Thioredoxin-like folds tend to offer a binder a shallow site made of loops, and this one, a thioredoxin-like fold domain-containing protein from an unclassified deltaproteobacterium, is typical. Its surface mixes greasy patches (Pro11, Val44, Ala45, Val56, Leu57) with exposed backbone around Thr14, Thr15 and Thr59, and one acidic residue, Glu46, at the edge. A binder has to cover the grease and also satisfy the backbone. The binder here is a nanobody, with residues numbered straight along the chain rather than by an antibody scheme. Both the structures and the verdicts on binding below come from computation; nothing was measured in a laboratory.

Target: MSIEIIILTAPGCTTCGQAKATVQKVVEQGRQEFPGLSYRTVDVAESPEIGTQYGVLSTPAIIINDTLAFRGVPKEKALIKKLESLCM

Starting nanobody: EVQLVESGGGLVQPGGSLRLSCAASGVTSSFIVTGWFRQAPGKGREFVATHIDIYGRGRTNYADSVKGRFTISRDNAGNSVYLQMNSLRAEDTAVYYCLFMSRRYDGSGMIYMYWGQGTQVTVSS

In the starting model, CDR1 and CDR2 lay over Pro11 and Ala45, while the long CDR3 ran past Thr14, Thr15, Leu57 and Thr59. Each mutant below was compared with the parent, the best design up to that point.

The first mutant combined R59Y in CDR2 with S108V, G109S and I111R in CDR3. It came out far behind the parent in the prediction, and the model could not settle on a way to dock it. In the parent, Gly109 made backbone hydrogen bonds with the target's Thr14 and Thr15, and Ile111 lay against Ala10, Gly12 and Cys13 while its backbone bonded to Thr59. A charged arginine probably suits that greasy spot poorly, though four mutations at once leave the blame shared. The parent stayed.

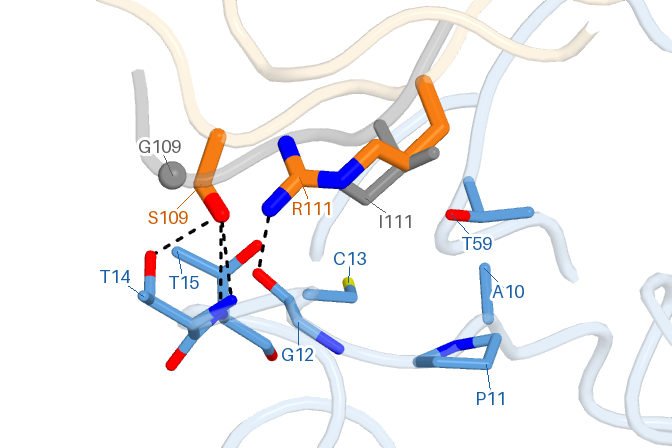
Close-up of I111R and G109S, with target residues including Gly12, Cys13, Thr14, Thr15 and Thr59; the old side chains are gray, the new ones orange and the target blue. In every panel, a dashed line is a polar contact in that particular model; the description keeps to bonds found in a majority of the models.

Next came V33S in CDR1, R59H in CDR2, and Y112F and M113L in CDR3. In the prediction this mutant also finished far behind, again without a dependable docked position. The parent's Val33 touched Pro11 and Ala45, Tyr112 covered Ser58, and Met113 reached Val44, Val56 and Leu57. Serine offers less greasy surface than valine, which may have hurt, but nothing here separates the four changes. The parent was kept.

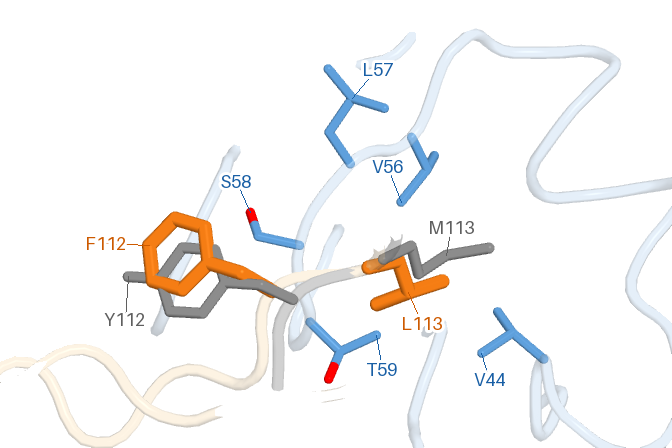
Close-up of M113L and Y112F, with target residues Val44, Val56, Leu57, Ser58 and Thr59.

A mutant with I32V in CDR1 and M113F in CDR3 came out level with the parent in the prediction, so the parent remained. Val32 kept only a light touch on Pro11. Phe113 held the contacts methionine had made with Val44, Val56 and Leu57, added Ser58 and Thr59, and preserved the backbone hydrogen bond with Leu57. The likely reason the swap was tolerated is that phenylalanine is also greasy, and so suits the same patch.

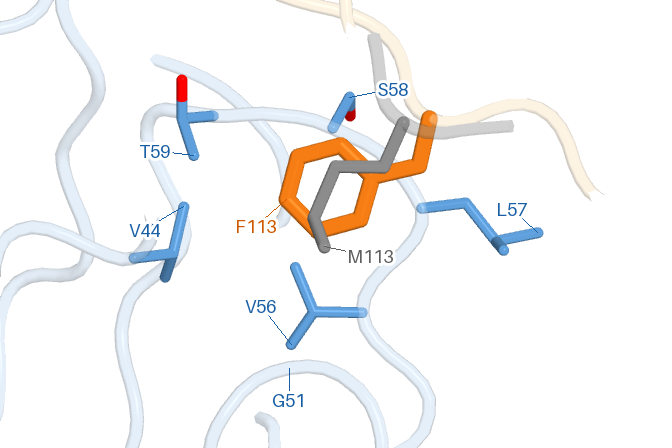
Close-up of M113F, with target residues including Val44, Val56, Leu57, Ser58 and Thr59.

S30R and I32V in CDR1, Y55D in CDR2 and S102A in CDR3 were then tried together. The prediction put this mutant level with the parent, which was not replaced. Three of the four positions had no lasting contact with the target before or after. Only residue 32 did, and its hold on Pro11 weakened. Valine is just slightly smaller than isoleucine and equally greasy, which may be why so little changed.

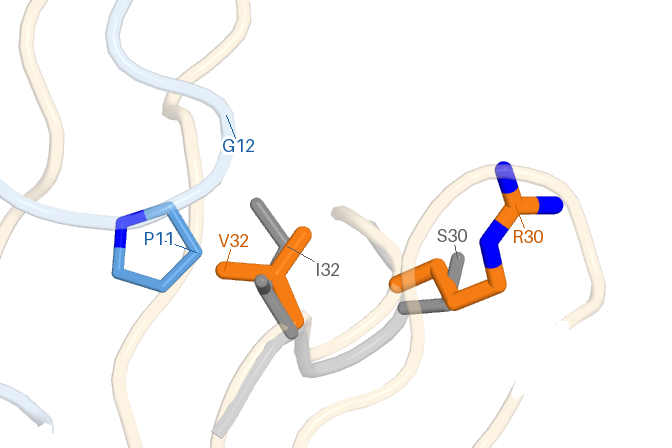
Close-up of I32V and S30R, with target residues Pro11 and Gly12.

The pair S30R, in CDR1, and I54V, in CDR2, also came out level in the prediction, and the parent carried on. Arg30 found no partner on the target. Val54 still rested on Pro11, as isoleucine had, and the binder's Met110 picked up a contact with Ser58. Pro11 seems to need a modest greasy side chain from position 54, and valine supplies one.

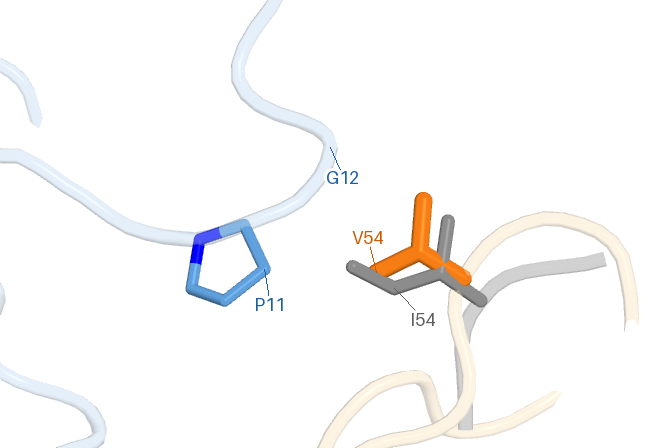
Close-up of I54V, with target residues Pro11 and Gly12.

I32W in CDR1 was joined by L99N, S108A and G109K in CDR3. This mutant came out behind in the prediction, and the parent stayed. Trp32 lost Pro11 altogether, and Asn99 gave up leucine's light touch on Pro48. Ala108 sat much as serine had. Lys109 kept a backbone hydrogen bond to Thr15 but lost those with Thr14. A long side chain where glycine had none may crowd this close backbone contact, though Trp32 could equally have contributed.

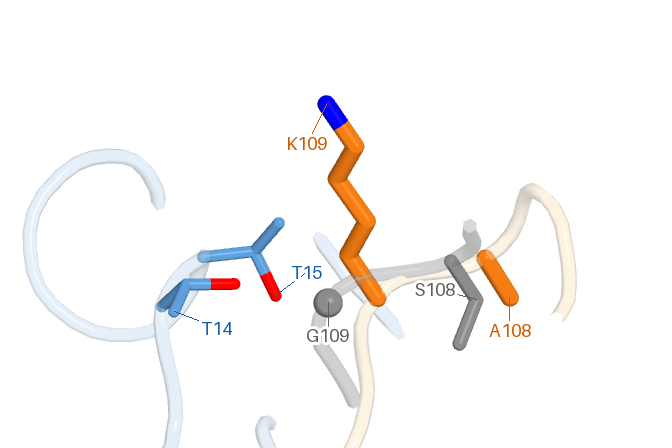
Close-up of G109K and S108A, with target residues Thr14 and Thr15.

The next mutant paired I32W in CDR1 with R103S, S108G and M113N in CDR3. It landed far behind in the prediction, with no docked arrangement the model could trust, and was dropped. Before the change, Arg103 and Ser108 made only light contacts, with Gly12 and Thr15, whereas Met113 filled the space by Val44, Val56 and Leu57. Asparagine is polar, so it probably fits that greasy patch badly; Trp32 is a second suspect.

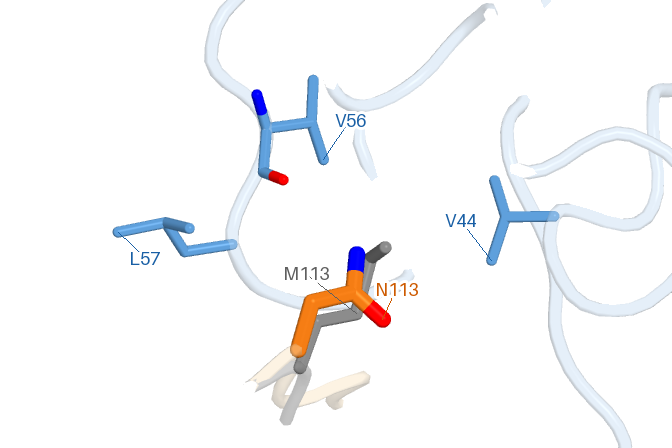
Close-up of M113N, with the mutant laid onto the earlier design's pose and target residues Val44, Val56 and Leu57.

I52F in CDR2 was combined with M101F, I111M and M113W in CDR3. The result was far behind the parent in the prediction, once more without a reliable docked position, so the parent held its place. All four original side chains were greasy and in contact: Ile52 with Pro11 and Ala45, Met101 with Val44 and Ala45, and Ile111 and Met113 with the loops on either side. The replacements were greasy too, so polarity cannot be the explanation. Added bulk at several points may be.

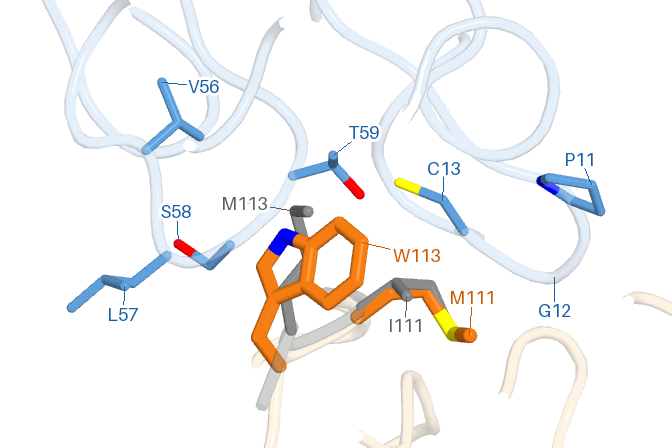
Close-up of I111M and M113W, with target residues including Cys13, Val56, Leu57, Ser58 and Thr59.

I32L in CDR1 and I111T in CDR3 made up the next mutant, which came out behind in the prediction and left the parent in place. Leu32 moved off Pro11 and onto Gly12, and nearby Val33 lost Ala45. Thr111 kept Ala10, Cys13 and the backbone bond with Thr59, and its side chain gained hydrogen bonds to the backbone of Gly12 and Cys13. Those new bonds evidently did not make up the difference, perhaps because threonine offers less greasy surface than isoleucine.

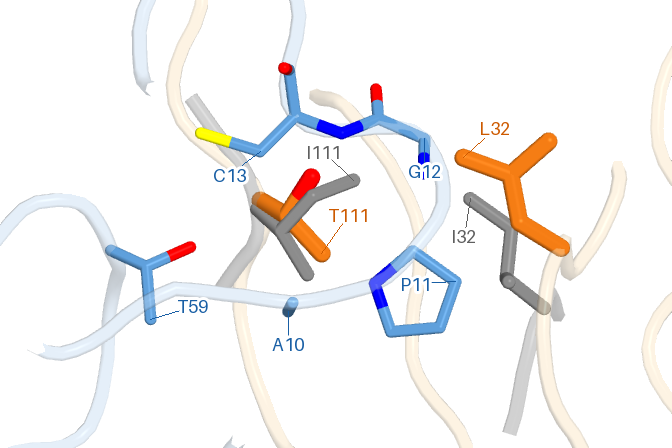
Close-up of I111T and I32L, with target residues Ala10, Pro11, Gly12, Cys13 and Thr59.

I54V in CDR2 appeared again, this time with G109D in CDR3. The prediction placed this mutant behind the parent, which was retained. Val54 stayed on Pro11 as before. Asp109 lost the backbone hydrogen bonds with Thr14 and Thr15 and merely leaned on Thr15, while Met110 exchanged Gly72 for Ser58. Since I54V had come out level alongside S30R, suspicion falls on G109D, where a new side chain probably disturbed the backbone pairing.

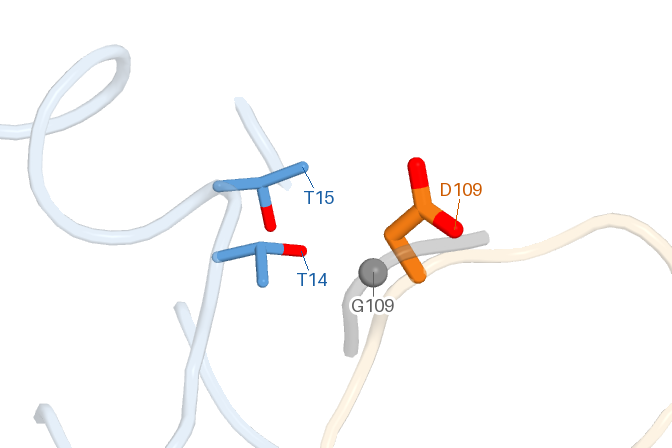
Close-up of G109D, with target residues Thr14 and Thr15.

The following mutant brought together I32V in CDR1, I54V in CDR2, and R103S and M113F in CDR3. It came out ahead in the prediction and became the new parent, with all four mutations carried forward. Val32 touched Pro11 lightly, Val54 stayed on it, and Ser103 lost arginine's faint contact with Gly12. Phe113 again spread from Val44 to Thr59 and kept its backbone bond with Leu57. Elsewhere, the binder's Phe47 gained Pro48 and Asn61 a hydrogen bond to Glu46. The wider greasy contact of Phe113 may have helped, but I32V and M113F had only drawn level as a pair, so the credit belongs to the set.

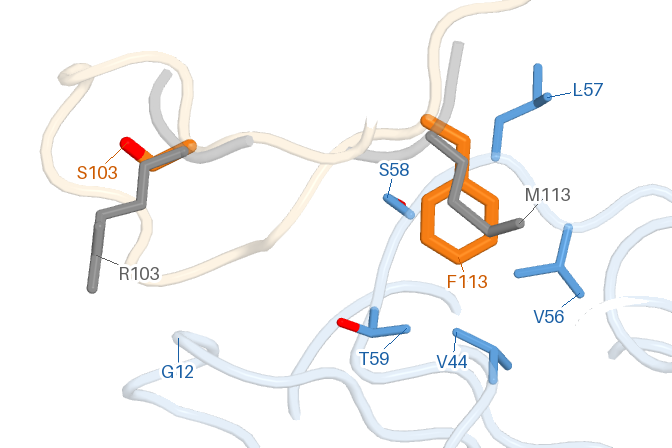
Close-up of M113F and R103S, with target residues including Gly12, Val44, Val56, Leu57, Ser58 and Thr59.

From this new parent, G109N and Y112F were made in CDR3. The mutant came out far behind in the prediction and was not adopted. Phe112 still covered Ser58, as tyrosine had. Asn109 leaned on Thr15 and kept a backbone hydrogen bond to it, but the bonds with Thr14 were gone. As with lysine and aspartate, a side chain at 109 probably interfered with the backbone contact. The contacts alone do not explain so large a drop.

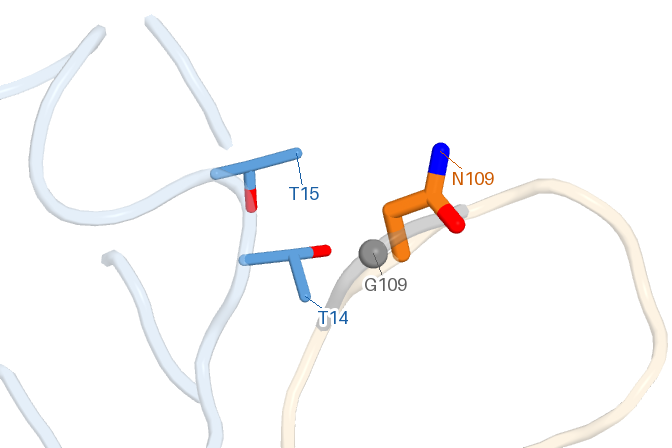
Close-up of G109N, with target residues Thr14 and Thr15.

V32A in CDR1, R59V in CDR2, and G109A and Y112G in CDR3 were tested together. In the prediction the mutant fell far behind, its docking unresolved, and the parent stayed. Arg59 had by then been modelled in a salt bridge with Glu46, which uncharged valine cannot form. Gly112 also gave up the whole tyrosine side chain that had covered Ser58. Either loss could matter, as could the extra methyl group at 109, and the mutant cannot tell them apart.

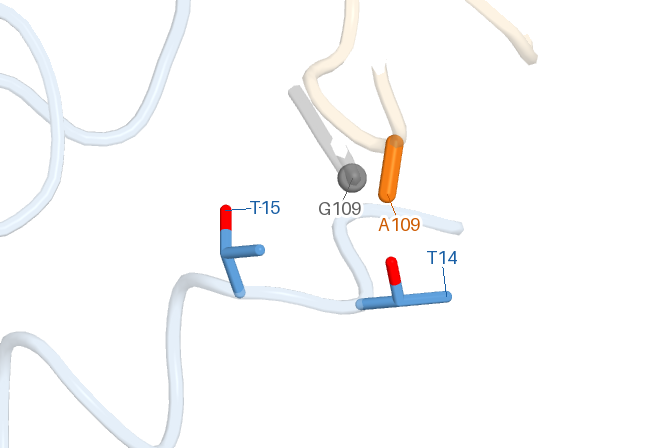
Close-up of G109A, with target residues Thr14 and Thr15.

Y112D and F113H, neighbors in CDR3, came next. This mutant finished far behind in the prediction, and the parent was kept. Asp112 lost Ser58. His113 retained only faint contacts with Thr52, Val56 and Leu57, without the backbone bond to Leu57. The whole nanobody shifted on the target: Val33 left Pro11 for Pro48, and Phe47 lost Pro48. Replacing two aromatic residues with more polar ones probably weakened the anchor here.

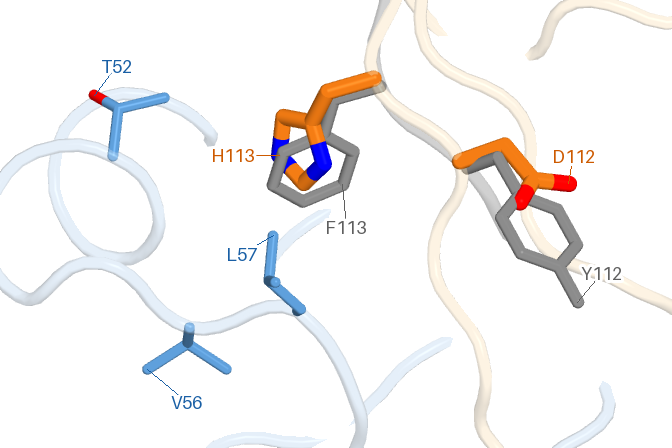
Close-up of F113H and Y112D, with the old binder laid onto the new pose and target residues Thr52, Val56 and Leu57.

The same two positions were changed again, to Y112N and F113Y. The prediction had this mutant far behind too, and the parent went on unchanged. Asn112 made no lasting contact. Tyr113 moved to Gly51 and Thr52, and its side chain hydrogen-bonded to the backbone of Val56, but the backbone bond with Leu57 disappeared. The binder shifted again, losing Val33 on Pro11 and Asn61's bond to Glu46. Tyrosine's hydroxyl may sit uneasily where phenylalanine was buried, though Y112N clouds the picture.

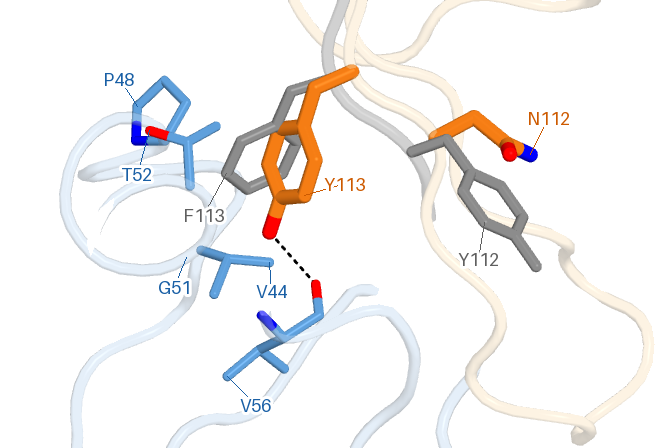
Close-up of F113Y and Y112N, with the old binder laid onto the new pose and target residues including Val44, Gly51, Thr52 and Val56.

T50I in CDR2 was paired with F113W in CDR3. The two came out level with the parent in the prediction, so the parent was not replaced. Ile50 settled more firmly on Pro48 than threonine had. Trp113 kept Val44, Leu57 and the backbone bond, added Gly51, and gave up Val56, Ser58 and Thr59. Asn61 lost its bond to Glu46. Trp113 is still greasy and aromatic, which may be why it was tolerated in this setting.

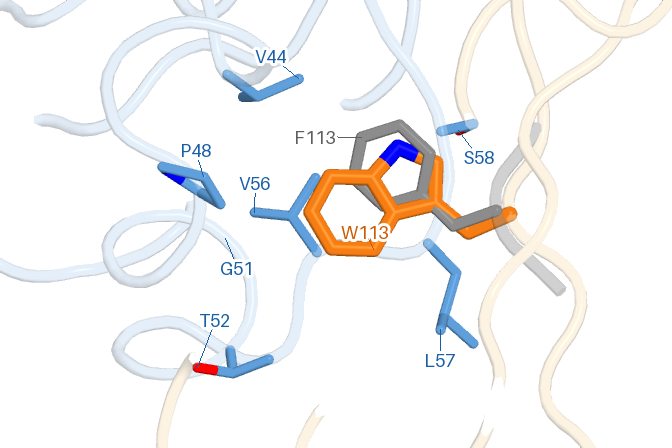
Close-up of F113W, with target residues including Val44, Gly51, Val56, Leu57 and Ser58.

I52Y in CDR2 and Y112R in CDR3 followed. This mutant came out far behind in the prediction, leaving the parent as it was. Tyr52 actually touched more of the target than isoleucine had, reaching Pro11 and Glu46 as well as Ala45. Arg112, however, lost Ser58, and the binder shifted, giving up Val33 on Pro11, Phe47 on Pro48 and Asn61's bond to Glu46. A charged side chain probably cannot replace tyrosine at 112, but the larger residue at 52 may also have pushed the binder out of place.

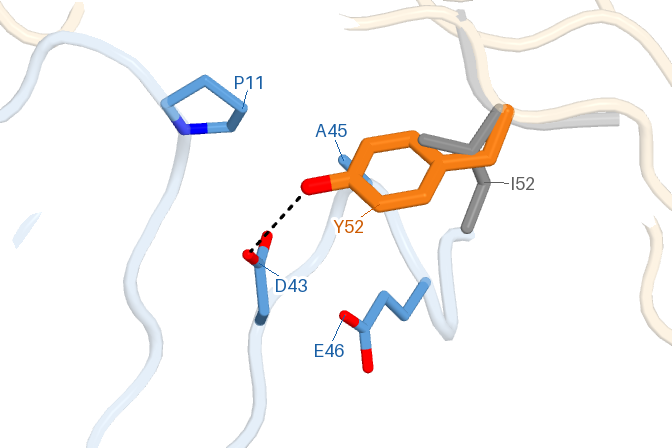
Close-up of I52Y, with the old binder laid onto the new pose and target residues Pro11, Asp43, Ala45 and Glu46.

T50I and V54L in CDR2 were combined with I111P and F113H in CDR3. The mutant came out far behind in the prediction, with no convincing docked position, and the parent stayed. Ile111 had rested on Ala10, Gly12 and Cys13, and Phe113 had covered the stretch from Val56 to Thr59, each with a backbone bond to the target. Histidine is more polar than phenylalanine and probably suits that patch less well, though I111P and V54L may have done harm too.

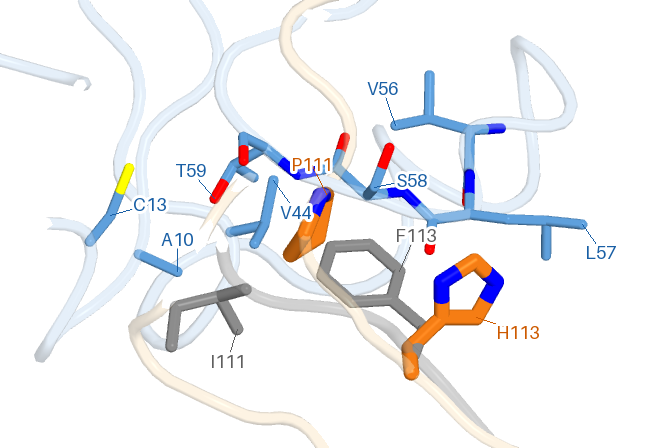
Close-up of I111P and F113H, with the mutant laid onto the earlier design's pose and target residues including Ala10, Cys13, Val56, Leu57 and Thr59.

F31P in CDR1 and Y105G in CDR3 were introduced together. The mutant came out ahead in the prediction and took over as the parent, carrying both mutations. Neither position had a lasting contact with the target, before or after, and the only recorded difference at the interface was the loss of Asn61's bond to Glu46. The contacts therefore do not explain the gain, and the two mutations were never separated.

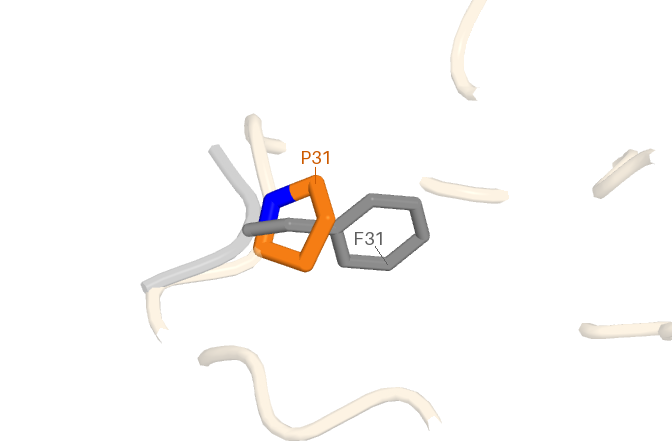
Close-up of F31P, with no target residue near enough to be drawn.

That last mutant was the overall best. It differed from the starting nanobody by F31P, I32V, I54V, R103S, Y105G and M113F, and its modelled interface was held with moderate confidence.

Final nanobody: EVQLVESGGGLVQPGGSLRLSCAASGVTSSPVVTGWFRQAPGKGREFVATHIDVYGRGRTNYADSVKGRFTISRDNAGNSVYLQMNSLRAEDTAVYYCLFMSSRGDGSGMIYFYWGQGTQVTVSS

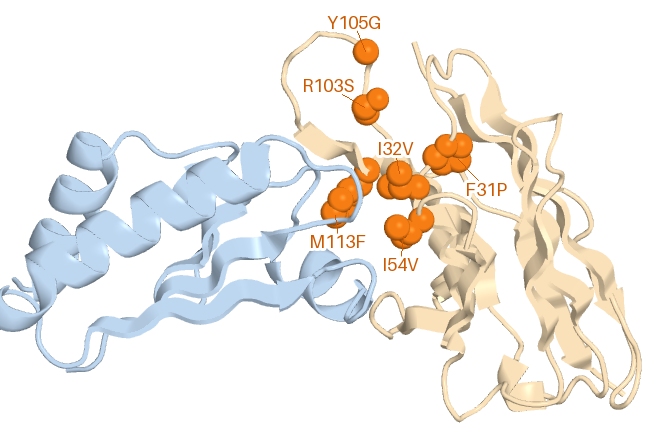
The whole final complex, with the target in pale blue, the nanobody in pale orange, and the side chains that differ from the start as orange spheres.

For this target, the predictions favor a CDR3 that does most of the work. Position 113 wants a greasy side chain against Val44, Val56 and Leu57: phenylalanine was in both mutants that came out ahead, methionine served at the start, and tryptophan held level once. Asparagine, histidine and tyrosine there all appeared in mutants that fell far behind. Position 109 is best left as glycine, beside the backbone of Thr14 and Thr15, since all five replacements came in mutants that lost ground. Isoleucine at 111, against Ala10, Gly12 and Cys13, and tyrosine at 112, over Ser58, also look worth keeping, though their replacements were always tested in company.

Around Pro11, the predictions favor compact greasy residues: valine at 32 and 54 was accepted, while tryptophan at 32 lost the contact. Val33 and Ile52 cover Ala45, and Arg59 suits acidic Glu46, but the evidence for holding those three fixed comes only from mixed mutants. Phe37, Phe47 and Trp115, which lie near Pro48 and Thr52, were never changed. What to avoid, then, is charge or polarity in the greasy patches and any side chain at 109. Finally, the gain that came with F31P and Y105G is a reminder that residues away from the interface can matter to a prediction for reasons its contacts do not show.